User: The target is RNA 2',3'-cyclic phosphodiesterase from Bacillota.

Target sequence: MAVLLPDAVKAKISEFVRPLRKLPADVKWVEEENFHLTLKFLGELTEAEVGKLDCLLAGLFTRENAFLLDYGGWGVFPSRENPRVLWIGLGGDIDYLQEIQGKVEDICADAGFPRDRKKFHPHITLGRIRSRGNLEVLLREAQNTLPSELQGSFLVERIYLMESKLSRSGPLYTPLNFYPLSRGK

Starting minibinder: DEERMRAMARFFVERGLKYTGALVKDGKVYFVADGKPYLFMKAEDITSLELQDLRLEMADTVLEVKEELAQ

Computed backbone of the complex, before any changes:
């Protein structure tokens, strides 16, 4: 389950990341077309599981309003001492995003997918850090080039059910369905 | 854990098993090859994002092992 980003937002993020991709650090970078906000990763789904989720999600968000998010700020998970994931942060209607994510967790639990026990931390993954090689250079350049402030807004009007398949060039993301939010008029 | 992941990747590659993804069942992480789950580790509190990270790491490891064995 995910929120997709406008092409202009993905392009801007890619601009920020471009200097980092040239560094000798051992990072598996996310391609521009694959930048997204994950609400919950479900793994491989059978057709029966997709049908059950689609049935439970149908009309769920029609009472929820479309809302604005901002992007900016950067960090790593799980910590600066042991970084594994480099990300850009989110702002704007974050409390409402948390409510929406909570509804996604509830529906996925009803469909048999375990709840995450850790708090939802909204972010856009830039890359996975595979080793500590040249990590200091990476983090120093991230401080210089990744945005520390919010950069721009985008409207969230759909929640997507995404398929993720592994390929030789990395993961391929394909929307299976989407669930519209109300336009607020 | 890197050594265990590489060993499992080598097992898949040497036997021609196609790795397709990861799952969690009963607090255990499995990697799936040719429709069969193979136990990798216990992970009672693993999050969906952590599972996704393991899934992607295994995919990269399988590709690395394939390249090594092709030399």
């Amino acid at each position: 389950m995910a929120v997709l980003l406008p092409d202009a937002v993905k392009a801007k993020i890619s601009e920020f990341v471009r200097p980092l991709r040239k560094l000798p650090a051992d990072v598996k970078w996310v391609e521009e077309e694959n930048f997204h906000l994950t609400l919950k990763f479900l793994g491989e789904l059978t057709e029966a599981e997709v049908g059950k989720l689609d049935c439970l999600l149908a009309g769920l968000f029609t009472r929820e309003n479309a809302f604005l998010l901002d992007y900016g700020g950067w960090g790593v998970f799980p910590s600066r001492e042991n970084p594994r994931v480099l990300w850009i942060g989110l702002g704007g209607d974050i409390d409402y995003l948390q409510e929406i994510q909570g509804k996604v967790e509830d529906i996925c639990a009803d469909a048999g997918f375990p709840r995450d026990r850790k708090k939802f931390h909204p972010h856009i993954t830039l890359g996975r850090i595979r080793s500590r090689g040249n990590l200091e250079v990476l983090l120093r350049e991230a401080q210089n080039t990744l945005p520390s402030e919010l950069q721009g807004s985008f409207l969230v009007e759909r929640i997507y059910l995404m398929e993720s398949k592994l390929s030789r060039s990395g993961p391929l993301y394909t929307p299976l369905n989407f669930y519209p939010l109300s336009r607020g008029k | 854990d890197e050594e265990r992941m590489r060993a499992m990747a080598r097992f898949f590659v040497e036997r021609g098993l196609k790795y397709t993804g990861a799952l969690v069942k009963d607090g255990k992480v499995y990697f799936v090859a040719d429709g069969k789950p193979y136990l990798f580790m216990k992970a009672e509190d693993i999050t969906s994002l952590e599972l996704q990270d393991l899934r992607l790491e295994m995919a990269d490891t399988v590709l690395e092992v394939k390249e090594e064995l092709a030399q």

Expert: All structures and binding effects here are computed predictions, not measurements.

User: Binder L56 rests against target R128 and P171. How does L56E rate as a modification?

Expert: Harmful, the prediction says, so leucine stays. The design finds no reliable placement on the target, leaving no contacts to explain the loss.

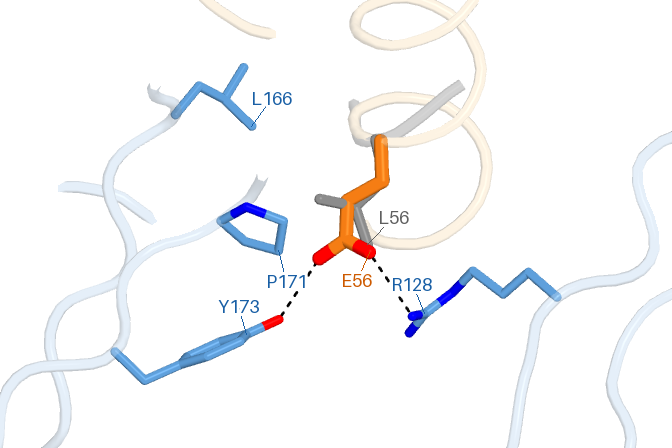
L56E, with the old side chain gray, the new one orange, and target R128, L166, P171 and Y173 blue. Each close-up shows one of several predicted models, with close polar atoms joined by dashes; some don't hold up in repeat predictions, and the text doesn't count them.

User: V24, on the binder's first strand, has no lasting target contact. Is V24R favourable or unfavourable?

Expert: Favourable, as modelled, and it carries forward. The arginine forms a salt bridge with target D116 and a hydrogen bond to the backbone of target P114. Its reach apparently gains more than it costs in repulsion from nearby target K40.

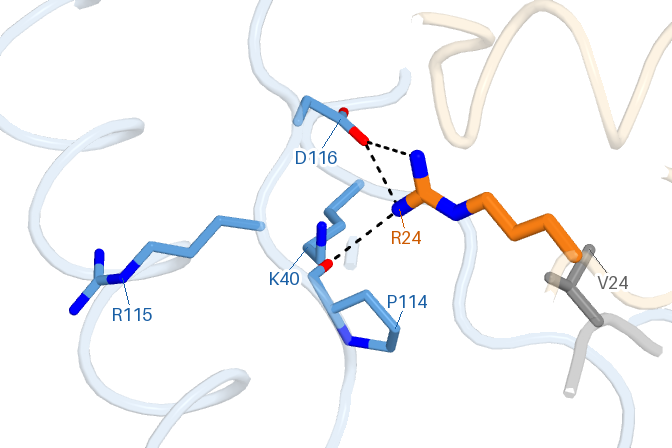
V24R with target K40, P114 and D116.

User: Can L56D, replacing the leucine against target R128 and P171, out-bind the best design so far?

Expert: No, it is predicted to fall short and is dropped. Aspartate keeps both contacts, pairs with R128's charge and hydrogen-bonds to target Y173. Binder E57 and T61 lose hydrogen bonds to target R130, however, which may outweigh the gains.

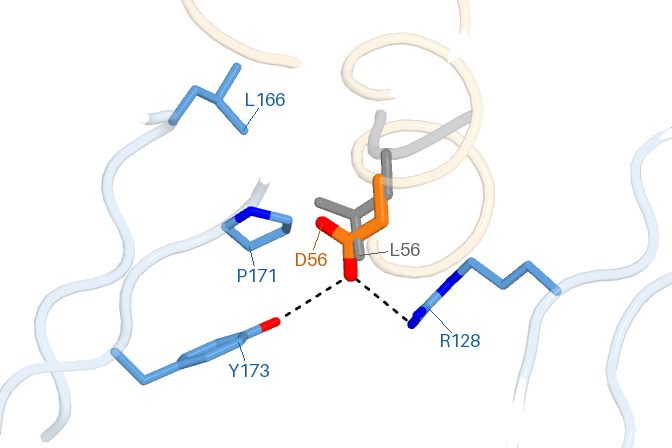
L56D with target R128, P171 and Y173.

User: Binder Q52 touches target F41 and hydrogen-bonds to target Y173. Is binding increased, decreased or unchanged with Q52V?

Expert: Predicted binding is greatly decreased, so glutamine stays. No dependable bound structure emerges. Valine is short and branches near the backbone, so it may both reach poorly and weaken the binder's second helix.

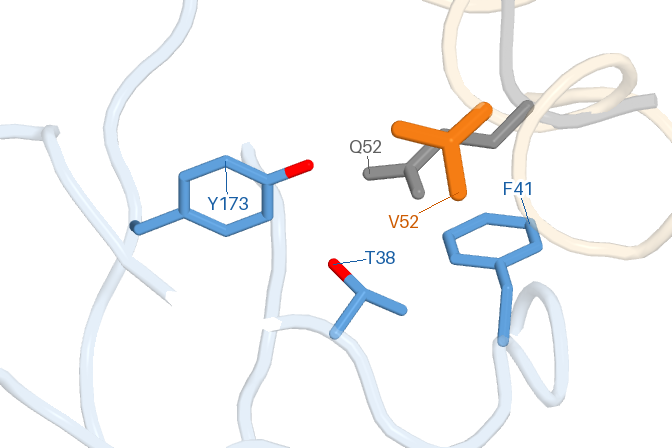
Q52V with target T38, F41 and Y173.

User: Binder D53 forms a salt bridge with target R128. Does D53Y improve, impair or maintain binding?

Expert: It is expected to improve binding and is kept. The ring lies against target V85 and R128, while the hydroxyl hydrogen-bonds to target H123 and T125. Binder E57 now pairs with target R128 and R130, so the tyrosine seems to fill a partly polar site while another residue supplies the charge.

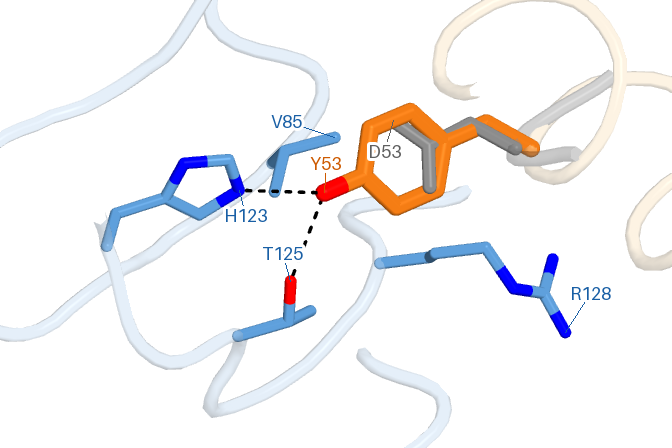
D53Y with target V85, H123, T125 and R128.

User: Binder E2 grazes target R84 and R130, and binder L49 touches target T38. How does E2D+L49I rate?

Expert: Beneficial in the prediction, and both mutations carry forward. D2 forms a salt bridge with R84, while I49 keeps T38 and adds target F120. Charge pairing, hydrophobic packing or both could be responsible.

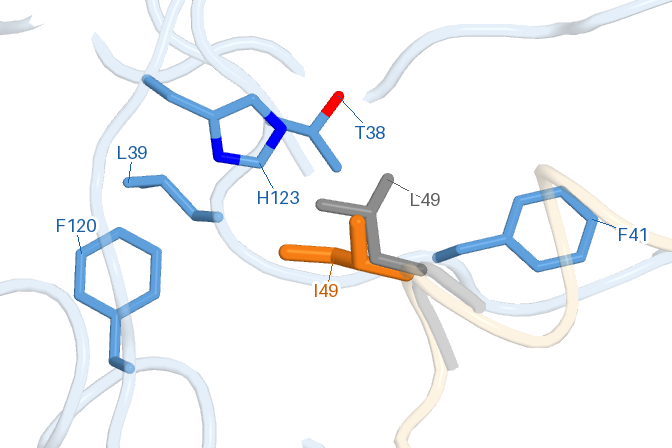
L49I with target T38, F41 and F120.

User: Binder Q52 now touches only target F41. Is Q52M favourable or unfavourable?

Expert: Neither; it is modelled as neutral and is not adopted. Methionine meets target T38 as well as F41, while binder E57 loses its salt bridge to target R128. A long, flexible side chain seems acceptable where valine is not.

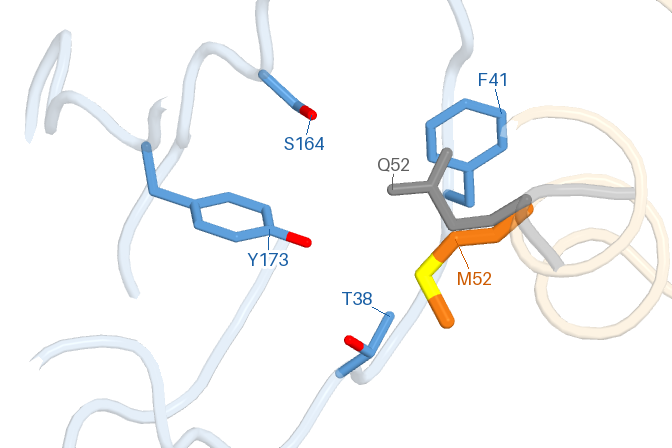
Q52M with target T38, F41 and Y173.

User: Binder E57 pairs with target R84, R128 and R130. Can E57N out-bind the best design so far?

Expert: No, the prediction is a tie, so glutamate stays. Asparagine hydrogen-bonds to R128 and, through its backbone, to R130, which may compensate for the lost salt bridges.

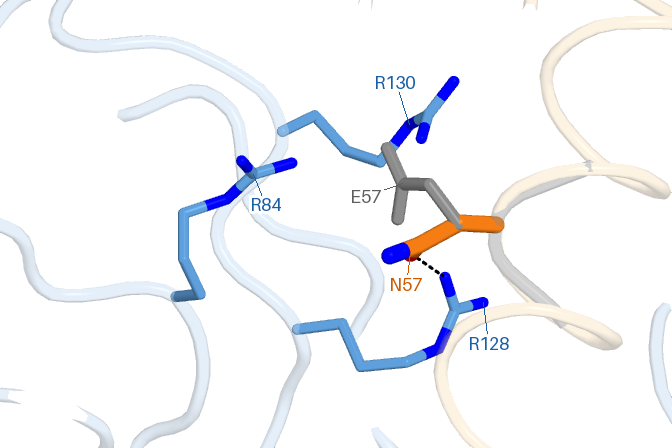
E57N with target R84, R128 and R130.

User: L56R+E57K replaces that same glutamate and the leucine against target R128 and P171. How would you classify its effect?

Expert: Computed binding is sharply decreased, and the design is discarded. It has no convincing docked arrangement. Positive side chains facing the target's arginines probably repel them, though neither mutation is tested alone.

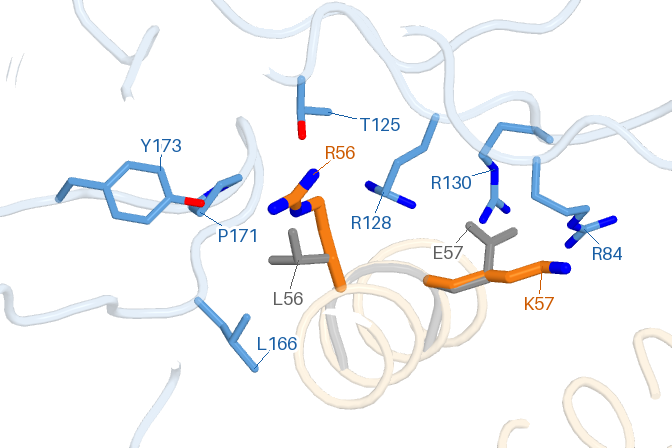
L56R+E57K laid onto the earlier design's pose, with target R84, R128, R130 and P171.

User: Binder L56 still contacts target R128 and P171. Does L56D improve, impair or maintain binding in the present design?

Expert: It maintains predicted binding, so leucine remains. Aspartate touches R128 but loses P171, while binder Q52 gains a hydrogen bond to target Y173 and binder D60 a salt bridge with target K28. Given its earlier cost, this mutation's effect seems to depend on the surrounding sequence.

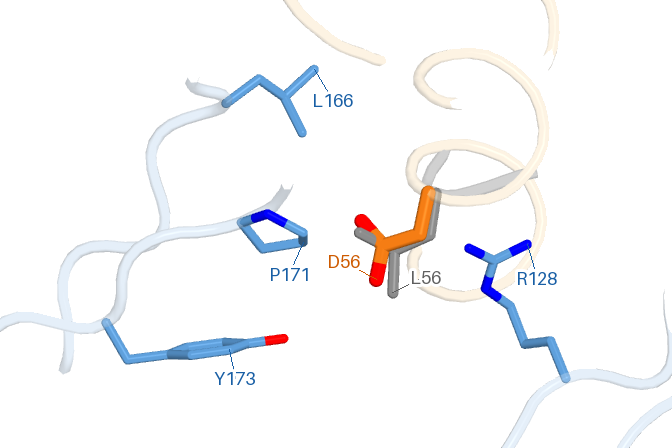
L56D with target R128, L166, P171 and Y173.

User: Binder R55 touches target F41 and L166, hydrogen-bonds to target S164 and pairs with target E44. Binder D60 and E64 pair with target R130, and D60 also meets target K28 and R128. How does R55N+D60Y+E64Y rate?

Expert: Very harmful, by prediction, and none is kept. The design has no trustworthy bound position. Removing so much charge pairing is a plausible cause, but the blame cannot be divided.

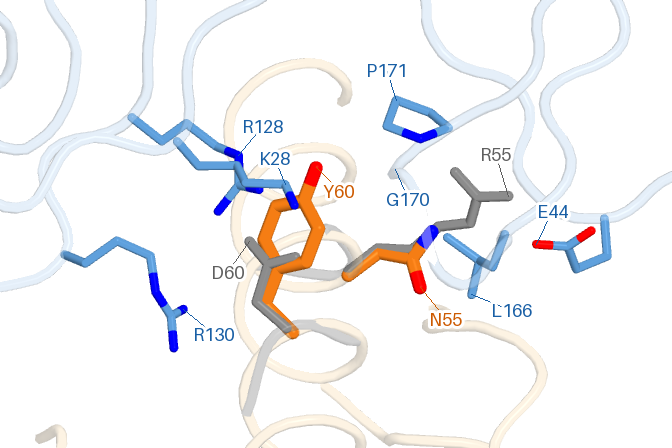
D60Y and R55N laid onto the earlier design's pose, with target K28, E44, R128 and R130.

User: Binder T20 only brushes target E44 and L166. Is T20S favourable or unfavourable?

Expert: Neither; it computes as neutral, and threonine stays. Serine brushes the same residues, suggesting that threonine's methyl group contributes little.

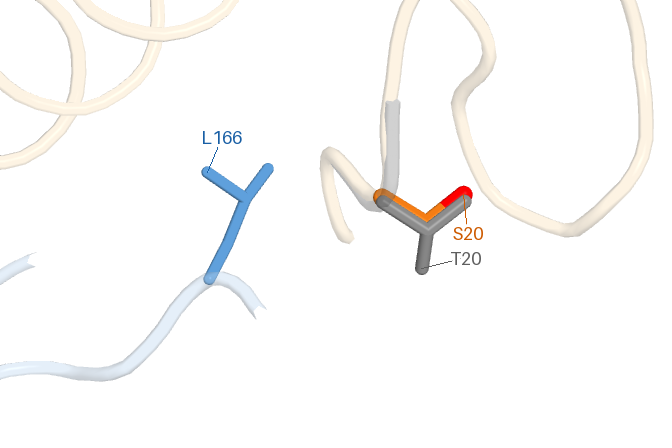
T20S with target L166.

User: Binder Y53 contacts target V85, T125 and R128, with hydrogen bonds to target H123 and T125. Binder M58 has no consistent contact. Can Y53F+M58F out-bind the best design so far?

Expert: No, it is predicted to fall far short and is dropped. F53 keeps the packing without the hydrogen bonds, and F58 still has no consistent partner. The missing hydroxyl is the likeliest cause, although M58F could also disturb the binder itself.

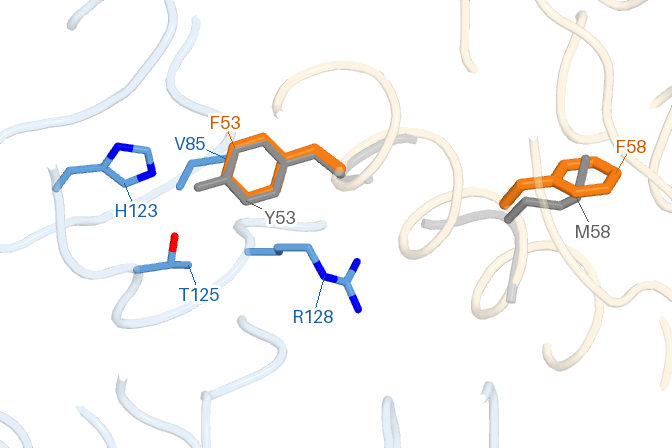
Y53F+M58F with target V85, H123, T125 and R128.

User: Q52R+Y53E+L56V replaces that tyrosine, the glutamine on target F41, and the leucine on target R128 and P171. Is binding increased, decreased or unchanged?

Expert: Greatly decreased in the model, so none carries forward. R52 hydrogen-bonds to target T38 but sits near R128's like charge. E53 pairs with R128 but lacks tyrosine's hydrogen bonds, and V56 keeps leucine's contacts. Binder E57 also loses salt bridges, so several costs may add up.

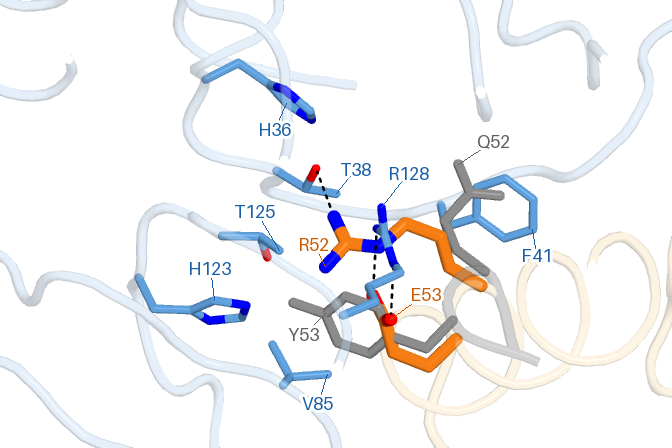
Y53E and Q52R with target T38, F41, V85 and R128.

User: Binder T20 skims target E44 and L166, binder Q52 meets target F41, and binder L56 meets target R128 and P171. Does T20S+Q52M+L56D improve, impair or maintain binding?

Expert: It improves predicted binding and becomes the best design so far. M52 lies against F41 and target Y173, D56 retains R128 and P171, and S20 just grazes L166. Each mutation alone is neutral in this background, so the gain belongs to the combination. Methionine may settle against the aromatic rings better with aspartate nearby, but contacts are also lost elsewhere, and the cause is unclear.

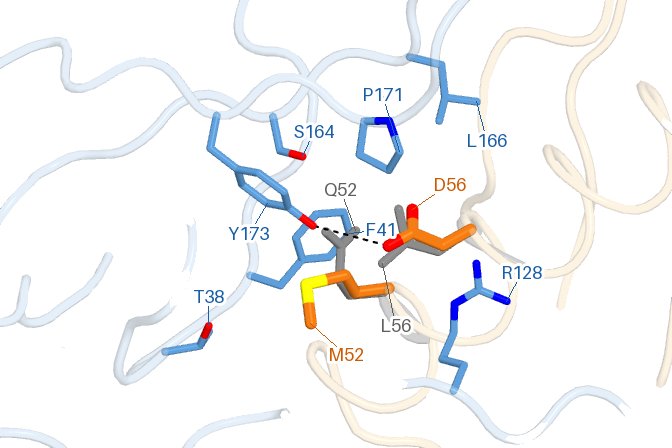
L56D and Q52M with target F41, R128, P171 and Y173.

User: Binder Y19 rests on target L166, while binder D45 and E50 pair with target R117 and K118, respectively. How does Y19R+D45E+E50R rate?

Expert: Strongly harmful, as computed, and it is discarded. The binder shifts: R19 hardly reaches L166, E45 touches K118 but loses R117, and R50 has no stable partner. Lost charge pairing with this basic loop probably contributes.

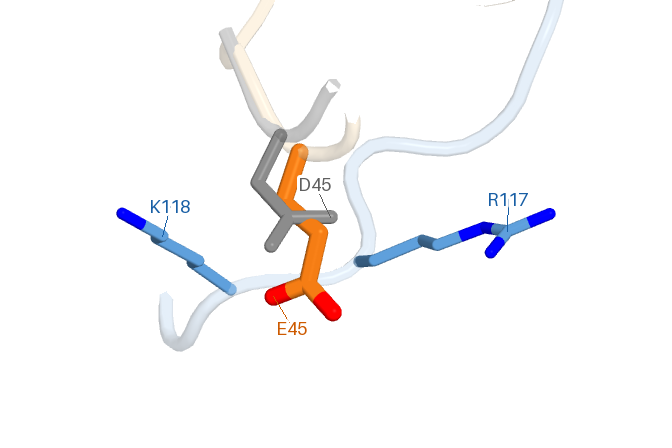
D45E with target R117 and K118.

User: Binder Y19 contacts target L166. Binder S48 touches target F41, hydrogen-bonds to its backbone, and uses its own backbone to bond with target D116. Is Y19R+S48G favourable or unfavourable?

Expert: Highly unfavourable in the prediction, so neither is kept. R19 loses L166, and G48 retains only the bond to D116. Glycine may also loosen the helix, but either mutation could drive the loss.

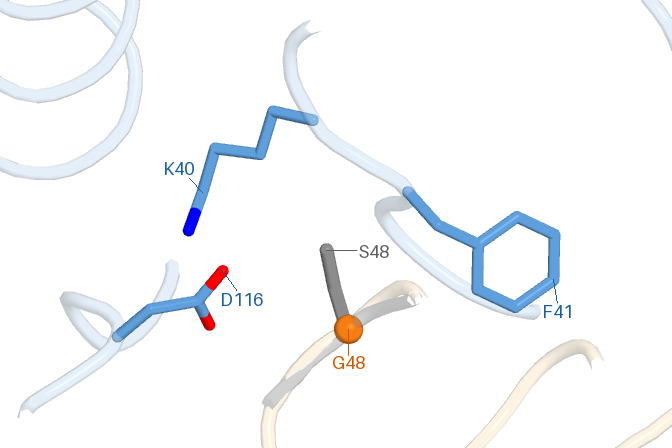
S48G with target K40, F41 and D116.

User: Which design is best overall?

Expert: The one carrying E2D+T20S+V24R+L49I+Q52M+D53Y+L56D. It is predicted to bind far better than the start, with a confidently modelled interface.

Final sequence: DDERMRAMARFFVERGLKYSGALRKDGKVYFVADGKPYLFMKAEDITSIELMYLRDEMADTVLEVKEELAQ

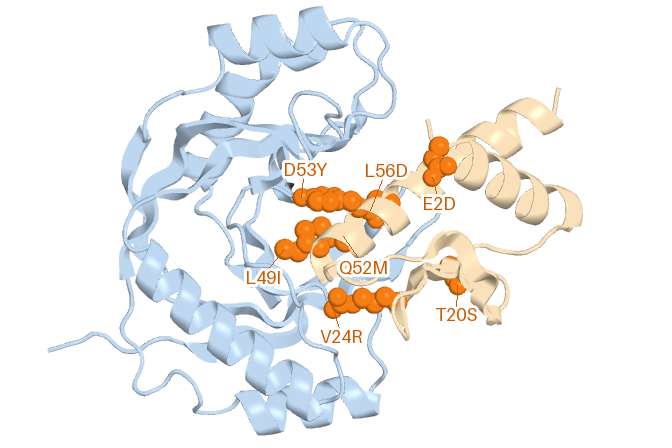
The final complex, with the target pale blue, the binder pale orange and side chains that differ from the start as orange spheres.

User: What does this target want from a binder?

Expert: The predictions favour a helix that combines close packing with acidic side chains facing the target's basic patches. The clearest individual gains are binder Y53, an aromatic ring whose hydroxyl reaches target H123 and T125, and binder R24, which reaches target D116 from a strand.

Around target F41, they favour a small hydrogen-bonding serine at binder position 48, a flexible glutamine or methionine at 52, and arginine at 55. Binder I49 and Y19 cover target T38 and L166. Binder D45 and E50 complement target R117 and K118, while binder E57, D60 and E64 face target R128 and R130, although 57 also tolerates asparagine. Much of this evidence comes from grouped mutations, and aspartate at 56 appears in an improved design only alongside T20S+Q52M.

The predictions argue against valine at binder position 52, and against combinations that put positive charge beside the basic patches, strip away salt bridges, or remove the hydroxyls at 48 or 53.